# Mutating an antibody Fv against a PaaI family thioesterase

The target was a PaaI family thioesterase from Rhodobacterales: MDAAGLIHGETGAQNLIGWTVDVRQPDGRARLYLDVDDRHSNRHGVLHGGIQAMLLDSACGYSGSLYLDPATLPQMMSLSFTTQFLAPCGQGRVMAIGRVTGGGKRTLFIEGALFDADERLVATGTGVYRAR

The starting Fv, with its heavy chain (HC) and light chain (LC) each numbered sequentially, was: VH: EVQLVESGGGLIQPGGSLRLSCAASGLTFQNVMMSWVRQAPGKGLEWVSVIFWGFENTYADSVKGRFTISRDNSKNTLYLQMNSLRAEDTAVYYCARGFFYSRSWGQGTLVTVSS VL: DIQMTQSPSSLSASVGDRVTITCQASQDPVYFFNWYQQKPGKAPKLLIYDAEKLQTGVPSRFSGSGSGTDFTFTISSLQPEDIATYYCQQSLQEPTTFGQGTRLEIK

This is the structural model for those sequences.
């Protein structure tokens, strides 16, 4: 966690793709940021749908961690995840955010939203997560 | 070209209510983050509220519980319901497209709260 | 909350001068940092976003730089139409916050 409270370089996937994780927002919801460029793009020059899914899934997982215990950030395991792609996602800084919508102490239902660099909603996700 | 036009400002007594409107054109209004920002006379800019996809409204502490941001996608209009108004709410109220980057702003509407 | 402190509060300069305004954030906004221009009686206008990127349609005499908590806004050659108040903003953390403003006048 850097001086601003962002998480860098925690996993191999994070290092490969280049997203950062923000777990310090007052609403208790995790955000992921990625500066999208050609390295993240599909053949059409837009953000690859698989990377969009990674951002959404991670934002949901960290939001579950924040929901359970912001001090320890308990590890969450994805049990299922479904993504809807609503519009092309162009280059620039994008943001994924997660929101716990229900569940108990161990199993959480979490939804995610991905916004492009123009702050438009371009994808959503829903998933079931379990505390390890 | 994005255009934003605020209306509904005016003179109101403390404890009163006003609803501000922001008519938007030149954008796909639904699913875009929209914000309210205010500026007291002779003072700086203060963020008031943001609305995401209709579920995730947040507010400055100074207005929480008194102000409600909302939108009507069928009319391409953003609203700010202001209740229990106080003298310190006196300001020009701007609507803006975005939260991280306020790329388009309306002209503002003046709200004066005074006895 | 991230506090934003601009310097100077006001500034007078001649046409053609290089103008520099600084802004210090109480925490690193990690490039979620913008500069706005507000001309008298008008709404603010975004000039610089992500600390250094020029918004479309903004003249190239405007620039931004900085990292960590220290940011700089520069007008390379001041023009008469640049009379305005300039604001920095962090947008990393809610509430998004603005500097107190720097009022720029022409001598």
């Amino acid at each position: 966690m850097d001086a601003a409270g962002l998480i860098h370089g925690e996993t191999g996937a994070q290092n490969l793709i280049g997203w950062t994780v923000d777990v310090r927002q007052p609403d208790g919801r995790a955000r992921l940021y990625l500066d999208v460029d050609d390295r993240h793009s599909n053949r059409h020059g837009v953000l690859h749908g698989g990377i969009q899914a990674m951002l959404l899934d991670s934002a949901c997982g960290y939001s579950g961690s924040l929901y359970l215990d912001p001090a320890t950030l308990p590890q969450m395991m994805s049990l299922s995840f479904t993504t809807q792609f609503l519009a092309p996602c162009g280059q620039g800084r994008v943001m994924a955010i997660g929101r716990v919508t229900g569940g108990g102490k161990r199993t959480l239902f979490i939804e995610g939203a991905l916004f492009d660099a123009d702050e438009r909603l371009v994808a959503t996700g829903t998933g079931v997560y379990r505390a390890r | 070209e994005v255009q934003l036009v605020e209306s509904g400002g005016g003179l109101i007594q403390p404890g009163g209510s006003l609803r501000l409107s922001c008519a938007a054109s030149g954008l796909t209004f639904q699913n875009v983050m929209m914000s309210w920002v205010r500026q007291a006379p002779g003072k700086g800019l203060e963020w008031v509220s943001v609305i995401f996809w209709g579920f995730e409204n947040t507010y400055a502490d100074s207005v929480k519980g008194r102000f409600t941001i909302s939108r009507d996608n069928s009319k391409n209009t953003l609203y700010l319901q202001m209740n229990s108004l106080r003298a310190e709410d006196t300001a020009v109220y701007y609507c803006a497209r975005g939260f991280f980057y306020s790329r388009s702003w309306g002209q503002g509407t003046l709200v004066t709260v005074s006895s | 909350d991230i506090q934003m402190t601009q310097s100077p509060s006001s500034l007078s300069a001649s046409v053609g001068d290089r103008v520099t305004i600084t802004c210090q954030a109480s925490q690193d906004p990690v490039y979620f940092f913008n500069w706005y221009q507000q001309k008298p009686g008008k709404a603010p206008k975004l000039l610089i976003y992500d600390a250094e990127k020029l918004q479309t349609g903004v003249p190239s005499r405007f620039s931004g730089s900085g990292s960590g908590t220290d940011f700089t806004f520069t007008i390379s050659s001041l023009q008469p139409e640049d009379i305005a108040t300039y604001y920095c903003q962090q947008s990393l953390q809610e509430p998004t916050t603005f500097g107190q403003g720097t009022r720029l006048e022409i001598k």

All structures and binding effects were predicted computationally, not measured.

## LC Y31D

LC Y31D was predicted to be tolerated, scoring about level with the starting design, which remained the parent. The CDR-L1 tyrosine only grazed target R93. Aspartate offered a complementary charge but formed no salt bridge, so one marginal contact replaced another.

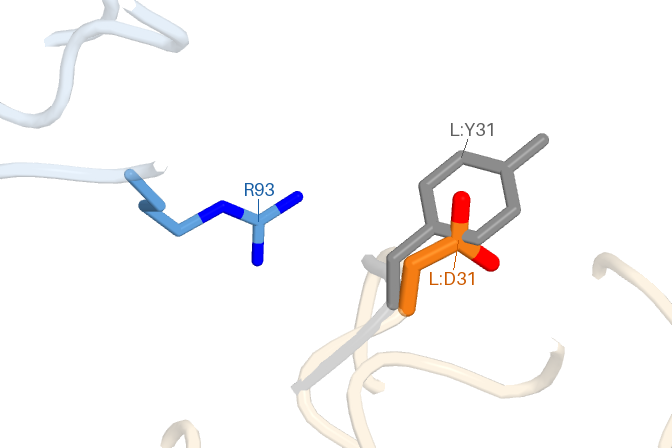
LC Y31D beside target R93, with the old side chain gray, the new one orange and the target blue. Each close-up shows one of several predicted models, with close polar atoms joined by dashes; the text counts only contacts that most of the models share.

## HC N31W, M33A, W53V and F100M

Together, HC N31W, M33A, W53V and F100M scored far below the parent. The original residues had covered a largely hydrophobic patch: HC N31 lay against target L121, HC M33 against F115 and E119, HC W53 against I97, A113 and F115, and HC F100 against M95 and E119.

The variant could not be placed reliably on the target. Shrinking the methionine and tryptophan plausibly removed important packing, but no single mutation could be blamed.

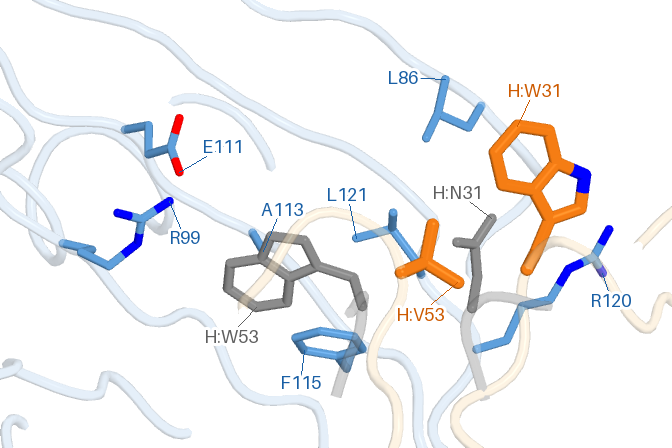
HC N31W and W53V with target residues including A113, F115 and L121.

## HC V32R, M33H and Y101R with LC V30W

The predicted effect of HC V32R, M33H and Y101R with LC V30W was strongly negative. Contacts did appear: HC R32 formed a salt bridge with target D118, HC H33 added a hydrogen bond to target E119, and LC W30 reached beyond target L6 to H8 and T20.

However, HC R32 also put a positive charge beside target R120, and HC R101 lost the tyrosine's backbone hydrogen bond to target E119. Those costs, along with a more polar side chain against target F115, may have outweighed the gains.

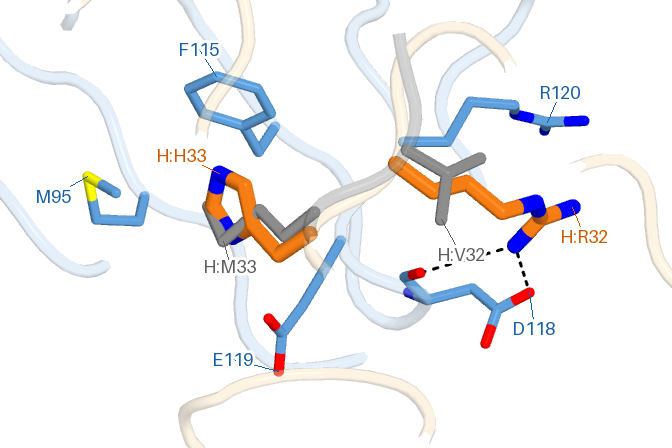
HC M33H and V32R with target M95, F115, D118, E119 and R120.

## HC V32L, F52N, G98A and F100L

Combining HC V32L, F52N, G98A and F100L was predicted to be highly damaging. HC L32 still rested on target R120, while HC N52 lost a faint contact with target F115. In CDR-H3, A98 stayed at the edge of target E119, but L100 gave up the phenylalanine's packing and backbone hydrogen bond there.

LC E94 also lost its hold on target Q25 and P26, suggesting that the disturbance spread across the interface.

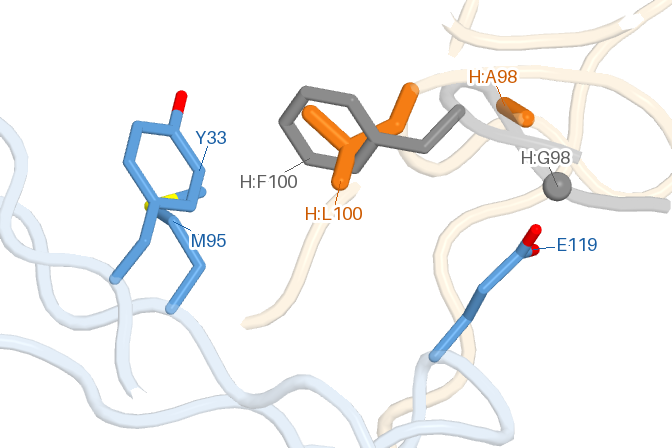
HC F100L and G98A with target Y33, M95 and E119.

## HC F55I

HC F55I scored above the starting design and became the new parent. Both side chains at this CDR-H2 position packed against target R99, and neighboring HC E56 stopped packing against target R29. A smaller, branched residue may have fitted more comfortably along the arginine, though the contacts did not explain the gain.

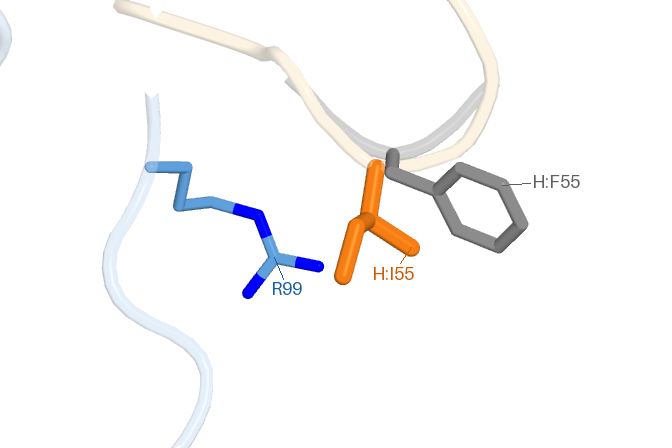
HC F55I beside target R99.

## LC F32W

The predicted effect of LC F32W was neutral, and the parent was kept. Tryptophan sat against target Y33 and R93, as phenylalanine had, and LC Y31 gained packing against that same arginine. This CDR-L1 site apparently accepted either aromatic without rewarding the larger one.

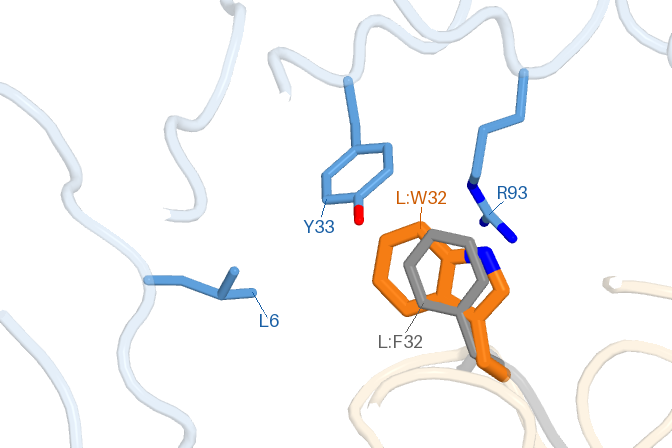
LC F32W with target L6, Y33 and R93.

## HC G98K

On its own, HC G98K scored far below the parent. The CDR-H3 glycine had made only glancing contact with target E119, yet lysine left the Fv without a dependable binding pose. Glycine fits tight spaces and allows unusual backbone angles, so it may have helped the following residues present their backbone to target E119.

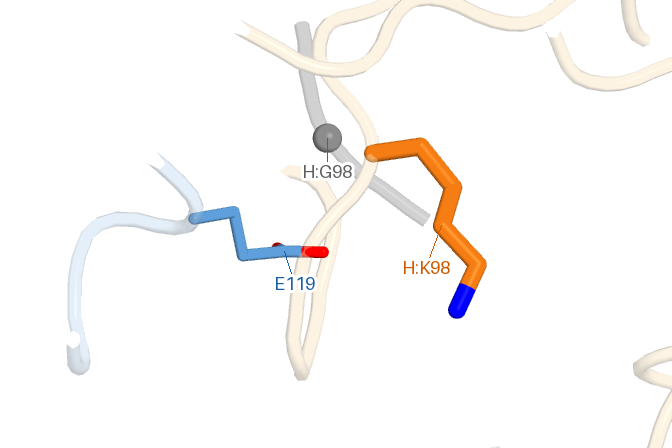
HC G98K overlaid on the parent's pose, near target E119.

## HC N57L

HC N57L scored about the same as the parent and was not adopted. The CDR-H2 asparagine had no persistent target contact, and leucine only brushed target R29. Although HC F52 gained packing against target I97, the leucine itself probably found too little surface to bury.

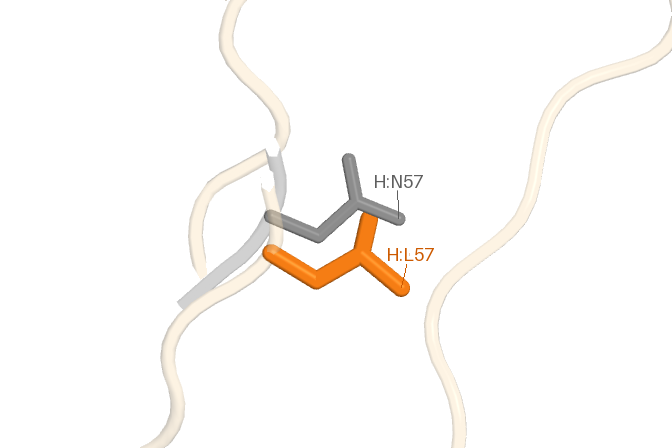
HC N57L, with no target residue close enough to be drawn.

## LC E94T

LC E94T was predicted to be tolerated, leaving the parent unchanged. Threonine preserved this CDR-L3 position's backbone hydrogen bond to target Q25. It lost the glutamate's packing against target P26 and salt bridge with target R31, but also removed a negative charge near target D27. The losses and the relief may have roughly cancelled.

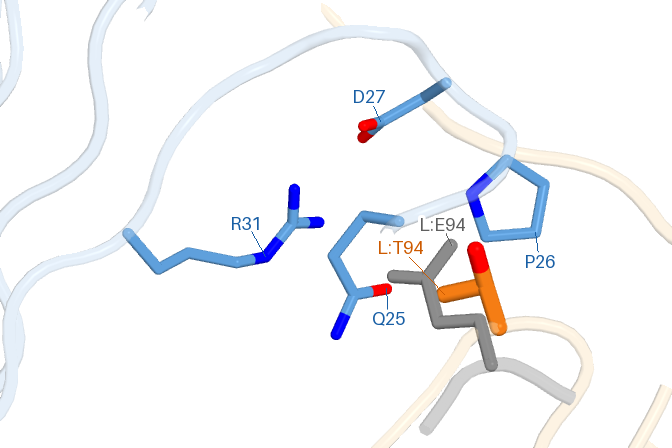
LC E94T with target Q25, P26, D27 and R31.

## LC Q27I

With LC Q27I, the predicted effect was negligible, so glutamine stayed. This CDR-L1 position exchanged a slight contact with target R24 for packing against target A4. An alanine offers little hydrophobic surface, which may be why the exchange brought no benefit.

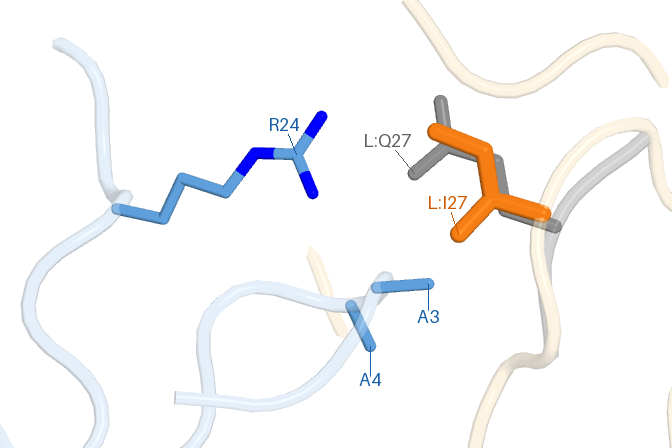
LC Q27I with target A3, A4 and R24.

## HC F52I

HC F52I scored level with the parent and was not carried forward. Phenylalanine and isoleucine both leaned on target F115, suggesting that this CDR-H2 contact did not need an aromatic ring in this parent.

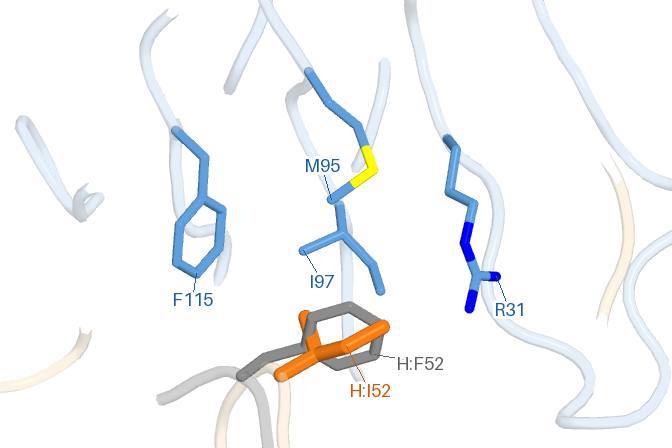
HC F52I with target R31, M95, I97 and F115.

## LC Q93R

LC Q93R was predicted to be advantageous and joined HC F55I in the parent. The CDR-L3 glutamine had hardly reached target R24 and Q25. Arginine packed against both and against target D22, formed a salt bridge with that aspartate, and hydrogen-bonded to the backbone of target A4. Its longer reach and positive charge likely turned a loose contact into an anchor.

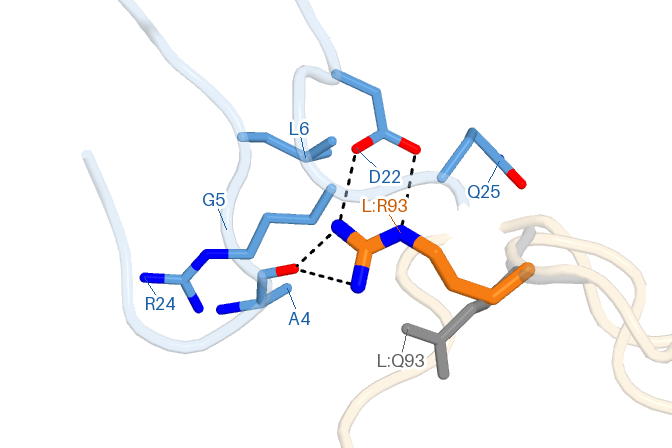
LC Q93R with target residues including A4, D22, R24 and Q25.

## HC V32Y, E56A, F100L and Y101A

The variant carrying HC V32Y, E56A, F100L and Y101A scored above the parent and replaced it. HC Y32 kept the valine's contact with target R120, while HC A56 gave up salt bridges with target R29 and R99. HC L100 lost packing against target Y33 but held M95 and E119, and HC A101 lost a hydrogen bond to target R93. Both CDR-H3 residues retained their backbone hydrogen bonds to target E119.

Elsewhere, HC M33, F52 and W53 gained packing against target M95, I97 and R99, respectively. The smaller side chains may have let the heavy chain settle closer, though no mutation could be credited individually. HC F100L had also appeared in a damaging combination, a reminder that a group's outcome says little about each member.

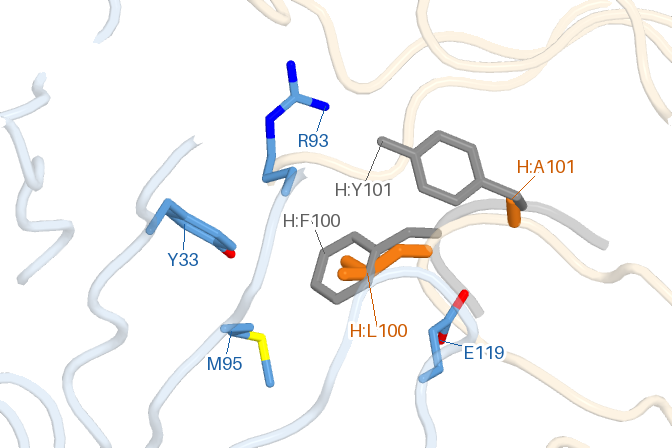
HC F100L and Y101A with target Y33, R93, M95 and E119.

## HC F52I, revisited

In the updated parent, HC F52I was predicted to be damaging and was dropped. The phenylalanine now lay against target M95 and I97, whereas isoleucine contacted F115. HC W53 also shifted, losing target I97, R99 and E111 while gaining T124. The ring at HC 52 seemed to have taken on a role in supporting its neighbor, making a once neutral mutation costly.

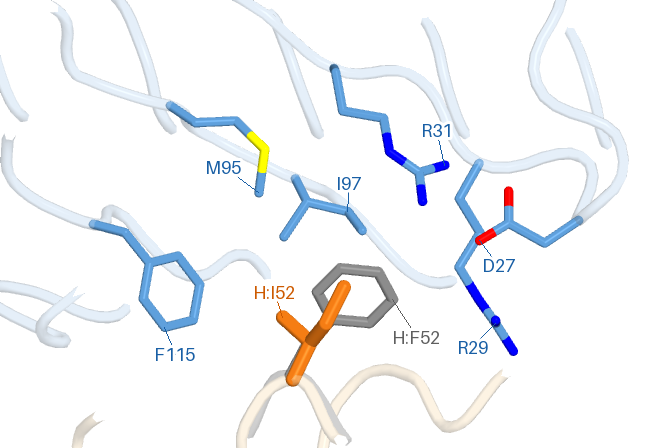
HC F52I with target residues including M95, I97 and F115.

## HC A56P and G98D with LC F32W and L92W

HC A56P and G98D with LC F32W and L92W had a strongly negative predicted effect. In the parent, LC F32 packed against target Y33 and R93, LC L92 made a backbone hydrogen bond to target Q25, and both HC positions only skimmed the target.

No trustworthy pose emerged for the variant. Losing the glycine was a plausible cause, given the HC G98K result, but the rigid proline or added tryptophan bulk could also have contributed.

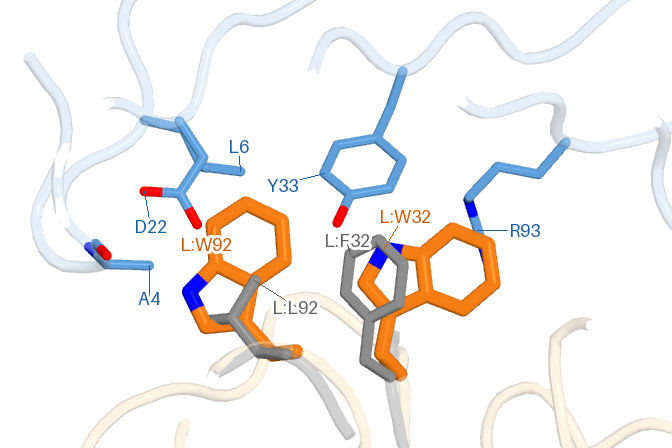
LC L92W and F32W overlaid on the parent's pose, with target A4, L6, D22, Y33 and R93.

## LC Y31D, revisited

LC Y31D again scored about the same as the parent and was not kept. This time aspartate formed a salt bridge with target R93, which tyrosine had only grazed. The cost of drawing both charges out of water may have offset their attraction.

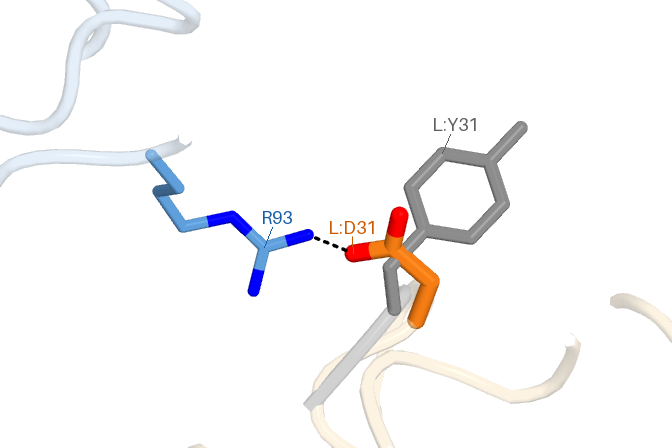
LC Y31D beside target R93.

## The final design

The best design carried HC V32Y, F55I, E56A, F100L and Y101A with LC Q93R. It scored far above the start, with a confidently predicted interface.

Its sequence was: VH: EVQLVESGGGLIQPGGSLRLSCAASGLTFQNYMMSWVRQAPGKGLEWVSVIFWGIANTYADSVKGRFTISRDNSKNTLYLQMNSLRAEDTAVYYCARGFLASRSWGQGTLVTVSS VL: DIQMTQSPSSLSASVGDRVTITCQASQDPVYFFNWYQQKPGKAPKLLIYDAEKLQTGVPSRFSGSGSGTDFTFTISSLQPEDIATYYCQQSLREPTTFGQGTRLEIK

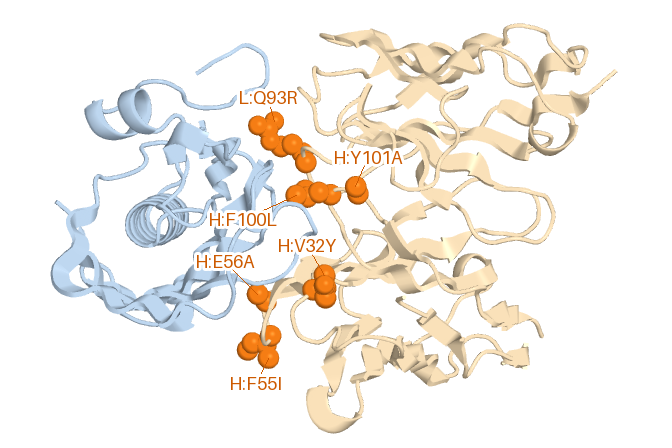
The final complex, with the target pale blue, the binder pale orange and side chains that differ from the start as orange spheres.

## What this target wants from a binder

The predictions favored hydrophobic side chains over the target's strand residues M95, I97, A113 and F115, supplied by HC M33, F52, W53 and L100. In the final setting, HC 52 did better as phenylalanine than isoleucine, while HC 55 had earlier gained from the isoleucine against target R99.

They also favored keeping the backbone hydrogen bonds from HC 33 and 99–101 to target E119, and from HC N31 to target L121. Alanine sufficed at HC 101. On the light chain, the preferred residues were arginine at LC 93, reaching target D22, and an aromatic at LC 32, against target Y33 and R93.

The clearest thing to avoid was replacing HC G98: every variant that did so scored far below its parent, although only lysine was tested alone. Combinations that shrank HC M33 and W53, or placed arginine at HC 32 beside target R120, were also disfavored. Extra peripheral contacts and salt bridges did not reliably improve predicted binding, so the central packing and backbone hydrogen bonds looked like the features to protect first.